Substitutions in a nanobody against a YopX domain protein

The target is a YopX protein domain-containing protein from the Bacillus cereus group: MRVNYRVWDKENNKWFKPTYEAYKGNLEELLLTANGDLVLRTIDGITHESSFPNRFEKVVFTGLLILKDGIEVAEKDIVHIVGVIPGVEMNDVGIVKFIDGSWMIEKIDGSNGWDLFQEGVEVEVIGNVFENPDLLKY

The starting nanobody, numbered sequentially rather than by an antibody scheme: EVQLVESGGGLVQAGGSLRLSCAASGFISSISLSGWYRQAPGKQRVVVASITRKDYTMYPDSVKGRFTISRDNAKNTVYLQMNSLKPEDTAVYYCAKLVAGSYMEYHWGQGTQVTVSS

Structure prediction before any mutation:
Amino acid sequence: MRVNYRVWDKENNKWFKPTYEAYKGNLEELLLTANGDLVLRTIDGITHESSFPNRFEKVVFTGLLILKDGIEVAEKDIVHIVGVIPGVEMNDVGIVKFIDGSWMIEKIDGSNGWDLFQEGVEVEVIGNVFENPDLLKY
Amino acid sequence: EVQLVESGGGLVQAGGSLRLSCAASGFISSISLSGWYRQAPGKQRVVVASITRKDYTMYPDSVKGRFTISRDNAKNTVYLQMNSLKPEDTAVYYCAKLVAGSYMEYHWGQGTQVTVSS
């Protein structure tokens, strides 16, 4: 399975987007080392993430596709889950997290959550913790 | 593109009620979330109600029990019923609609003034 990720730039409050325009002095890309550390490459060279702690946050995609919206669910997305399975009714908002070897939807208050991958439910992305922090203040 | 028009604002006495409406015009792609925000002078814009595509509603404690968000899909309109209004509710109220995709794309109205006198 291919692992896709994106990086939140906390300094600029946006998703990191590489720039490959070195001839204009605009070269900026993030690379992973063999140890999984981020390095920032610019026209001036390579800088390890230890020089900018707390700037970047890696966020992985889960592989769950919401086909009607053309969206792949990612880690730390805020989602609405709706469904009914035997003995359980689901109508909750939570945050997508990887917990104990599985993808989960953890309720905003941190209490019990739901499996992200399950039959008989619908999942809709309504935001993420980076672009929509106000959704966490309820 | 989509345009959002708020209405129903005005001057009201403390303890009173107002009903705000947000009508959308133009083509609207898949809307993930609709909401009401407010901004008092010199303060940040903050959420006061949200409603998901499947009618899950969320409110901050400051308005819970007093404000109710609702939607009429046939009229493409979102409402905010505001009861037991307080002077601290005085603000410009904005309708927002969120289209989720590769980026979270917000669409905003121009706002409607709500003034609550004591």
């Amino acid at each position: 399975m291919r692992v896709n990720y994106r990086v939140w730039d906390k300094e600029n409050n946006k998703w990191f987007k590489p720039t490959y325009e070195a001839y204009k002095g605009n070269l900026e890309e993030l690379l992973l080392t063999a140890n999984g550390d981020l390095v920032l490459r610019t026209i001036d060279g390579i800088t390890h993430e230890s020089s900018f702690p707390n700037r970047f946050e890696k966020v992985v995609f889960t592989g769950l596709l919401i086909l009607k919206d053309g969206i792949e669910v990612a880690e730390k997305d805020i989602v609405h889950i709706v469904g009914v399975i035997p003995g359980v009714e689901m109508n909750d908002v939570g945050i997508v997290k990887f917990i104990d070897g599985s993808w989960m939807i953890e309720k905003i208050d941190g209490s019990n959550g739901w499996d992200l991958f399950q039959e008989g439910v619908e999942v809709e992305v309504i935001g993420n913790v980076f672009e929509n922090p106000d959704l966490l203040k309820y | 593109e989509v345009q959002l028009v708020e209405s129903g604002g005005g001057l009201v006495q403390a303890g009173g009620s107002l009903r705000l409406s947000c009508a959308a015009s133009g083509f609207i792609s898949s809307i993930s979330l609709s909401g009401w925000y407010r901004q008092a002078p010199g303060k940040q814009r903050v959420v006061v109600a949200s409603i998901t595509r499947k009618d899950y509603t969320m409110y901050p404690d400051s308005v819970k029990g007093r404000f109710t968000i609702s939607r009429d899909n046939a009229k493409n309109t979102v409402y905010l019923q505001m009861n037991s209004l307080k002077p601290e509710d005085t603000a410009v109220y904005y309708c927002a609609k969120l289209v989720a995709g590769s980026y979270m794309e917000y669409h905003w109205g121009q706002g409607t003034q709500v003034t609550v006198s004591s």

All structures and binding effects here are predicted, not measured.

How does the L98I+S102R mutant compare with the starting design in affinity? It is predicted to outperform it, and both substitutions are carried forward. In CDR3, residue 98 only grazes the target as either leucine or isoleucine, and residue 102 keeps its backbone hydrogen bond to target R6. Binder L33 gains a nonpolar contact with target I126, which may help, but neither substitution can be credited alone.

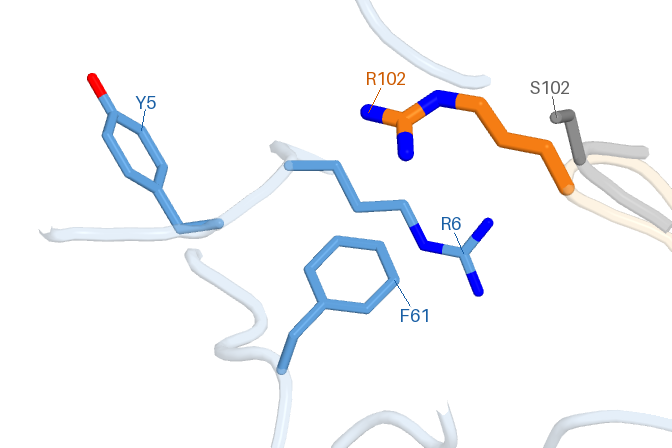
S102R is shown near target Y5, R6 and F61, with the old side chain gray, the new one orange and target residues blue. Here and below, any dashes link polar atoms that lie close in one sampled model; some don't hold up in repeat predictions, and the text doesn't count them.

What does R102E do to the binder's affinity? It raises the predicted affinity, giving a new best design so far. Glutamate trades the backbone bond to target R6 for a salt bridge with target K17, and binder Y103 settles against target K14, W15 and E131. A negative charge probably suits this basic patch better than a positive one.

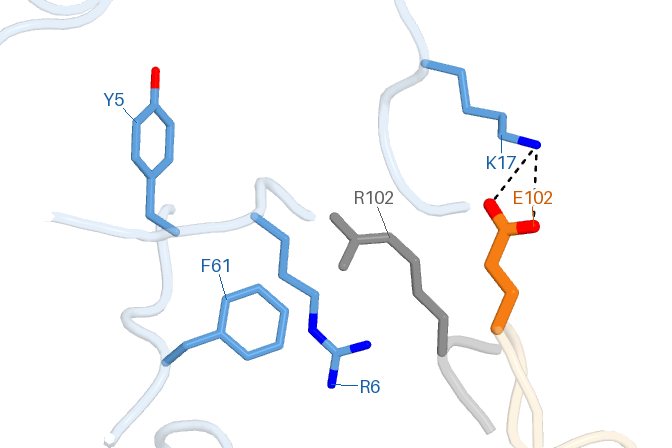
R102E is shown with target Y5, R6, K17 and F61.

Is M58Y expected to increase affinity? No, a decrease is expected, so methionine stays. In CDR2 it lies against target V93 and Y138, whereas tyrosine leaves V93 and meets target K137 and Y138. Binder V47 and P60 also lose touch with Y138, suggesting that the rigid ring fits less well than a flexible chain.

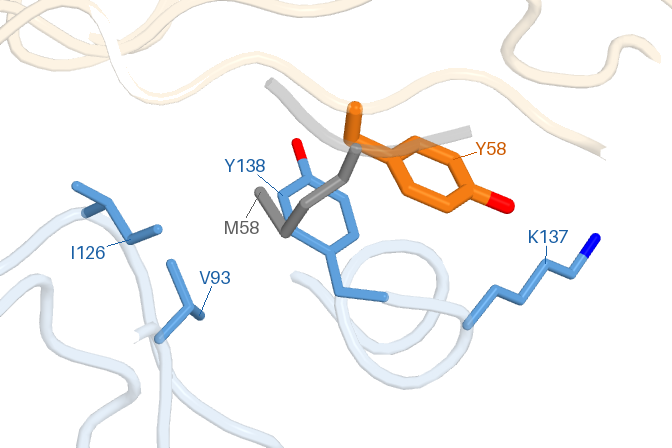
M58Y is shown with target V93, K137 and Y138.

Is Y56N+E102D harmful or helpful to the complex? It is predicted to be harmful and is dropped. Binder Y56, in CDR2, covers target H80, N91, D92 and V93. Asparagine keeps only H80 of these, while touching target V82 and hydrogen bonding to target E124. Since aspartate preserves the bridge to target K17, the missing ring is the likelier cause, though it is not tested alone.

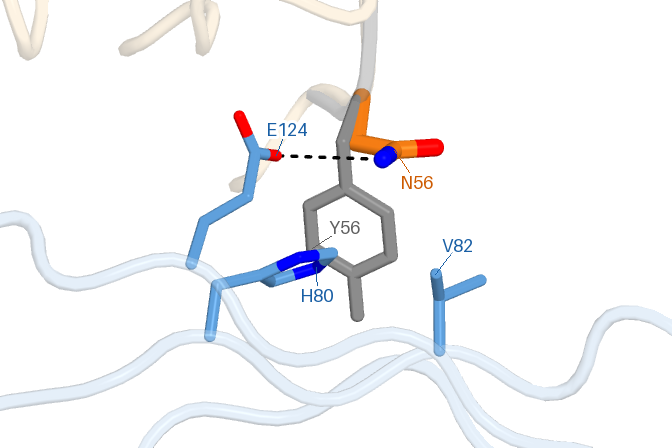
Y56N is shown near target H80, V82 and E124, with the old binder laid onto the new pose.

How does R53K+Y56W compare with the best design so far? Its predicted affinity falls far short. Lysine keeps the salt bridge to target D69 and adds one to target E124, while tryptophan loses target D92, and binder E102 parts from target K17. The larger ring may shift the fit, but these modest changes do not fully explain so large a drop.

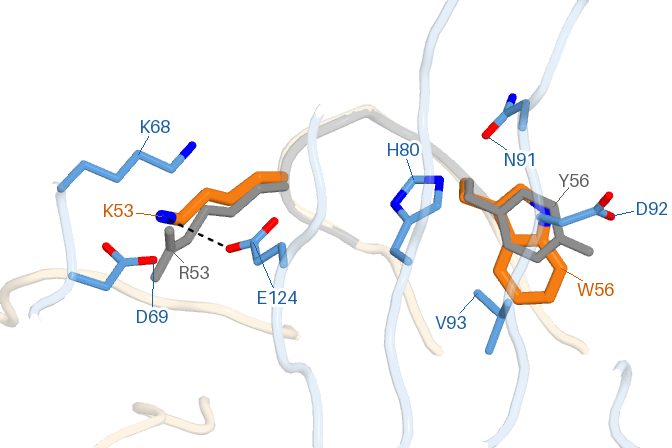
R53K and Y56W are shown with target D69, H80, N91, D92, V93 and E124.

What does I98H do to affinity? It lowers the computed affinity, so isoleucine stays. Both side chains only brush target I126 and N132, and histidine loses a light touch on target L135. Binder Y103 also comes away from target K14, W15 and E131, so the cost may lie in how CDR3 is arranged.

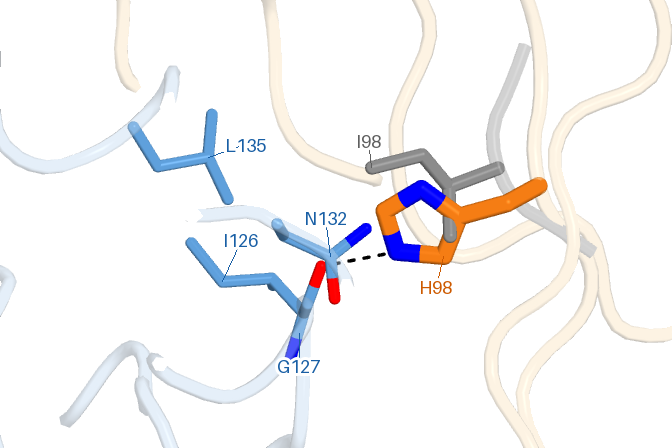
I98H is shown with target I126, G127, N132 and L135.

Is T52N+Y56L expected to increase affinity? No, a large decrease is expected. Asparagine keeps threonine's hydrogen bond to target H80 but loses its close fit against H80 and target I126. Leucine reaches H80 alone, leaving target N91, D92 and V93, and binder L33 and M58 lose nonpolar contacts too. Reduced packing probably explains the drop, with each substitution's share unknown.

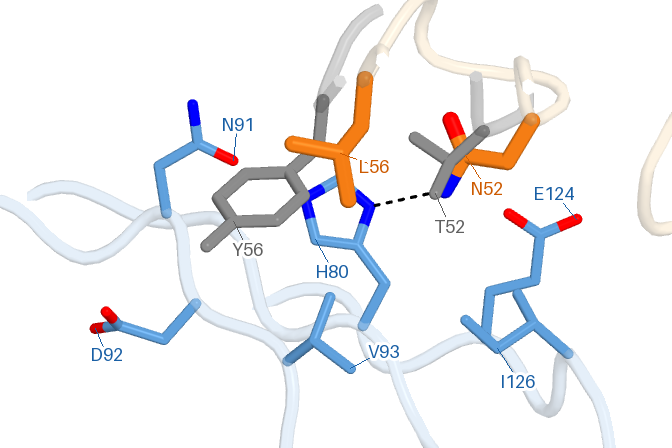
T52N and Y56L are shown with target H80, N91, D92, V93 and I126.

Is K54L+M104F harmful or helpful? Neither: it is predicted to be roughly neutral and is not kept. Leucine still rests against target V82 but cannot form lysine's salt bridge with target E122, which binder R53 takes up. Phenylalanine, like methionine, lies along target V125, I126 and G127, with backbone hydrogen bonds to target E131 and N132.

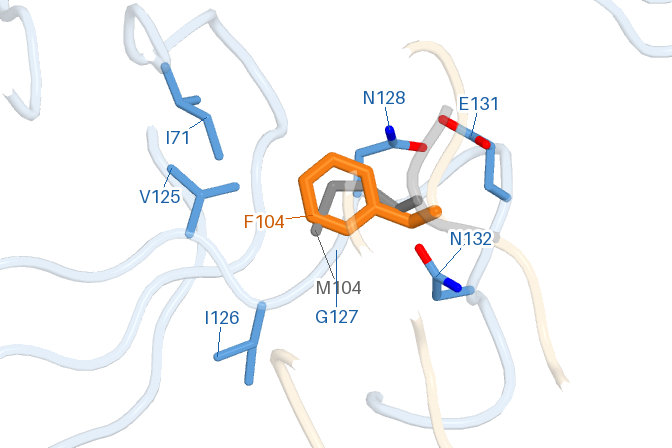
M104F is shown with target V125, I126, G127, E131 and N132.

How does K54T+Y103M compare with the best design so far? It falls short in predicted affinity. Threonine gives up target V82 and E122 and hydrogen bonds to target H80, while binder T52 loses its own bond to H80. Methionine keeps tyrosine's neighbors but not its hydrogen bond to the backbone of target W15. Either substitution could contribute.

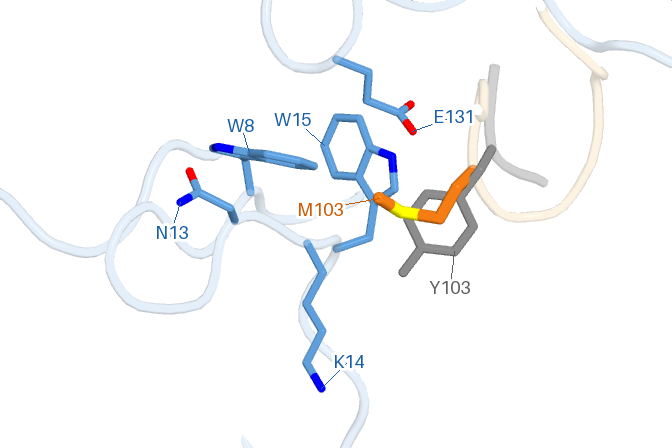
Y103M is shown with target K14, W15 and E131.

What does I98N+Y103R do to affinity? Nothing meaningful; the modelled affinity holds steady, and the pair is set aside. Asparagine gains a hydrogen bond to the backbone of target I126, while arginine only skims target W15 and E131, where tyrosine sits closely. The effects may cancel, or both may be small.

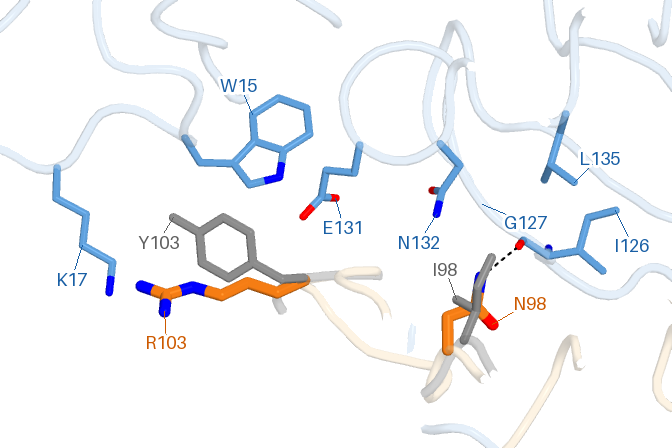
I98N and Y103R are shown with target W15, I126, E131 and N132.

Is Y106R expected to increase affinity? No change is expected, and tyrosine stays. This CDR3 ring contacts and hydrogen bonds to target N132 and D134. Arginine instead forms a salt bridge with D134, apparently a fair exchange beside an acidic residue.

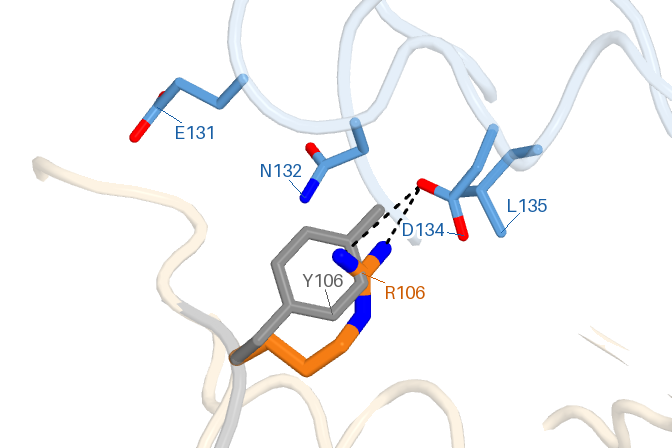
Y106R is shown with target N132, D134 and L135.

Is K54L+M104I harmful or helpful? It is predicted to be very harmful. Leucine again loses the bridge to target E122, while isoleucine loses target V125 and I126 and the backbone bond to target N132. Because K54L is tolerated alongside M104F, suspicion falls on isoleucine, whose branch near the backbone may keep it from lying along this strand.

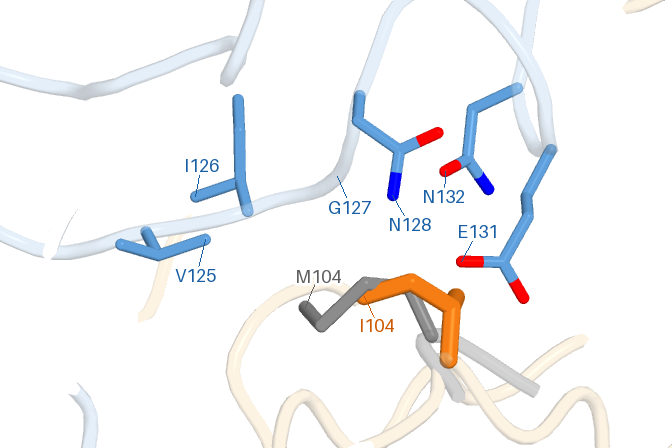
M104I is shown with target V125, I126, G127, E131 and N132.

How does S32G+Y103H compare with the best design so far? It matches it closely in predicted affinity and is not adopted. Glycine removes a CDR1 side chain that hardly reaches target V125 and I126. Histidine keeps a ring against target W15 and E131 and hydrogen bonds to E131 instead of the W15 backbone, plausibly an even trade.

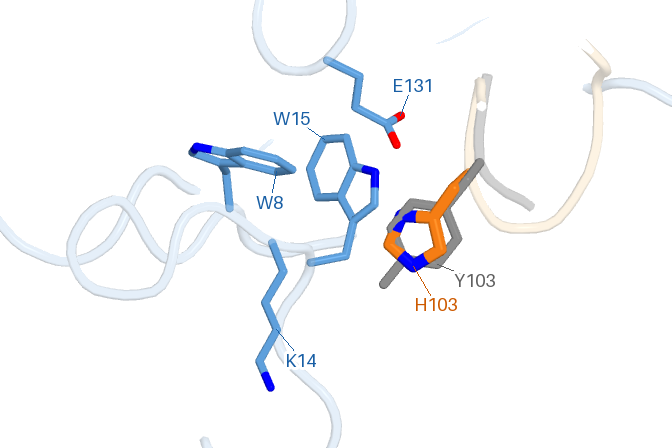
Y103H is shown with target W8, K14, W15 and E131.

What does Y59W+A100W do to affinity? The computed affinity holds steady, so neither is kept. Binder residue 59 remains at the fringe of target Y138. Tryptophan at 100 leans against target D69 and I71, where alanine only grazes I71, while binder M104 loses target V125. Added bulk brings no evident net gain.

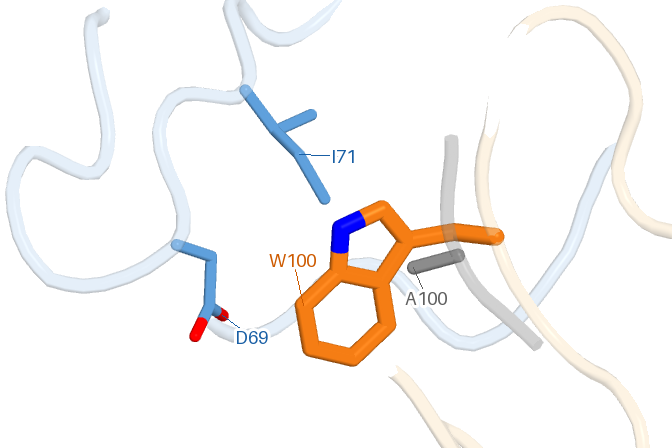
A100W is shown with target D69 and I71.

Is Y103K expected to increase affinity? No, it is expected to stay about the same, and tyrosine remains. Lysine loses target K14 and the backbone bond to target W15, and only brushes W15 and target E131. The bridge from binder E102 to target K17 also goes, so neither that bridge nor the ring at 103 seems essential.

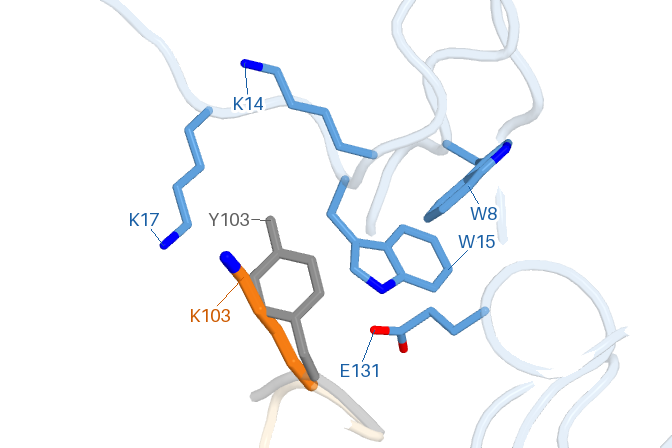
Y103K is shown with target K14, W15, K17 and E131.

Is S32R+Y59R harmful or helpful? It is roughly neutral in the prediction and is not carried forward. Arginine at 32 replaces serine's faint contacts with a salt bridge to target D69, while residue 59 still scarcely meets target Y138. The new charge pair may only repay the cost of shedding water.

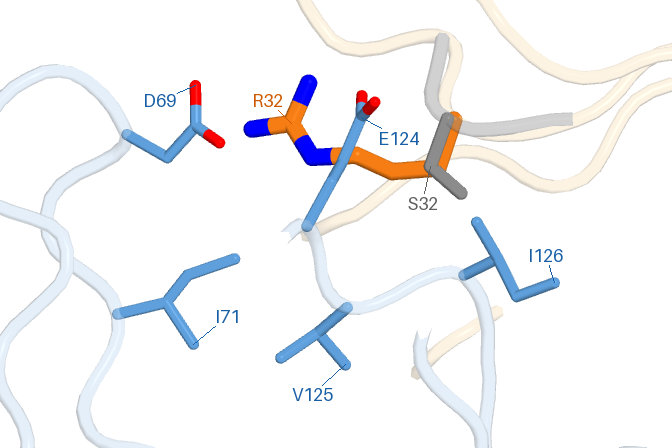
S32R is shown with target D69, I71, V125 and I126.

How does S32V+K54R compare with the best design so far? It is predicted to bind more tightly and takes its place. Valine sits against target I126, a nonpolar partner that serine only grazes. Arginine keeps target V82 and the bridge to target E122, adds target H80, and no longer lies near the like charge of target K68. Both are plausible gains, but neither is isolated.

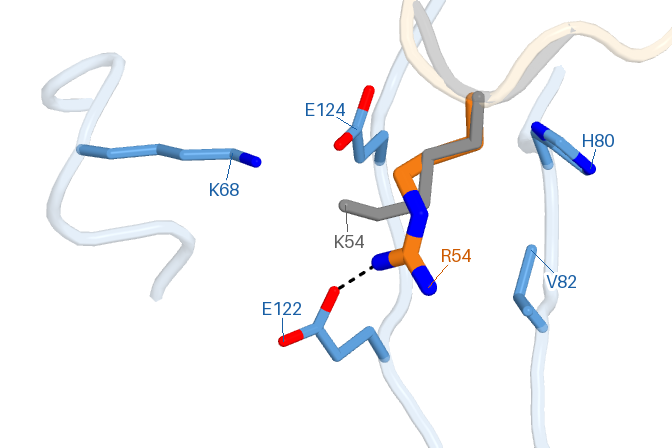
K54R is shown with target K68, H80, V82 and E122.

What does Y59L do to affinity? Nothing meaningful is predicted, and tyrosine stays. Either side chain makes only glancing contact with target Y138, which fits the tolerance of this position in the other mutants.

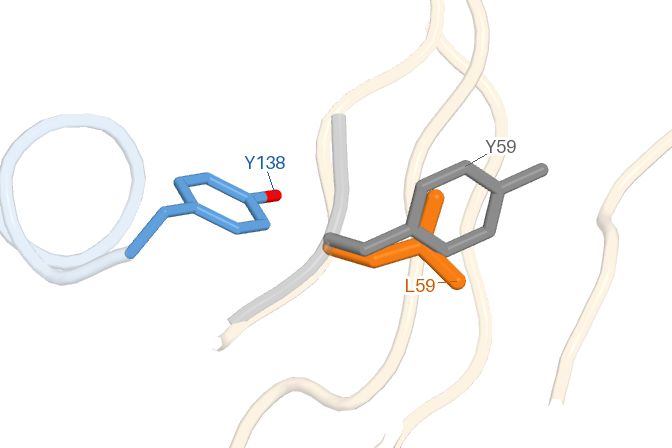
Y59L is shown with target Y138.

The best design overall carries S32V+K54R+L98I+S102E and is predicted to bind far better than the start, with a confidently modelled interface: EVQLVESGGGLVQAGGSLRLSCAASGFISSIVLSGWYRQAPGKQRVVVASITRRDYTMYPDSVKGRFTISRDNAKNTVYLQMNSLKPEDTAVYYCAKIVAGEYMEYHWGQGTQVTVSS

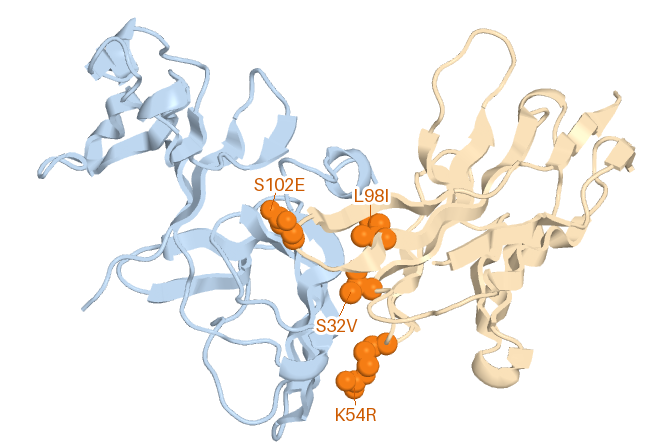
The whole final complex is shown with the target pale blue, the binder pale orange and the side chains that differ from the start as orange spheres.

The predictions favor a binder that packs closely against the target's strands. In CDR2, that means T52 at target H80 and I126, Y56 across target H80 and N91 to V93, and flexible M58 between target V93 and Y138. Binder position 104 suits methionine, or apparently phenylalanine, along target V125 to G127, and nonpolar V32 and L33 cover target I126, with isoleucine at 98 nearby. The favored charges complement the target: binder R53 and R54 face target D69, E124 and E122, and glutamate is preferred to arginine at 102, near target K17.

Binder positions 59, 100, 103 and 106 accept quite different side chains without predicted gain. The predictions argue against tyrosine at 58, histidine at 98 and probably isoleucine at 104. On the evidence of paired substitutions only, they also caution against replacing Y56 or disturbing the fit of T52 against target H80.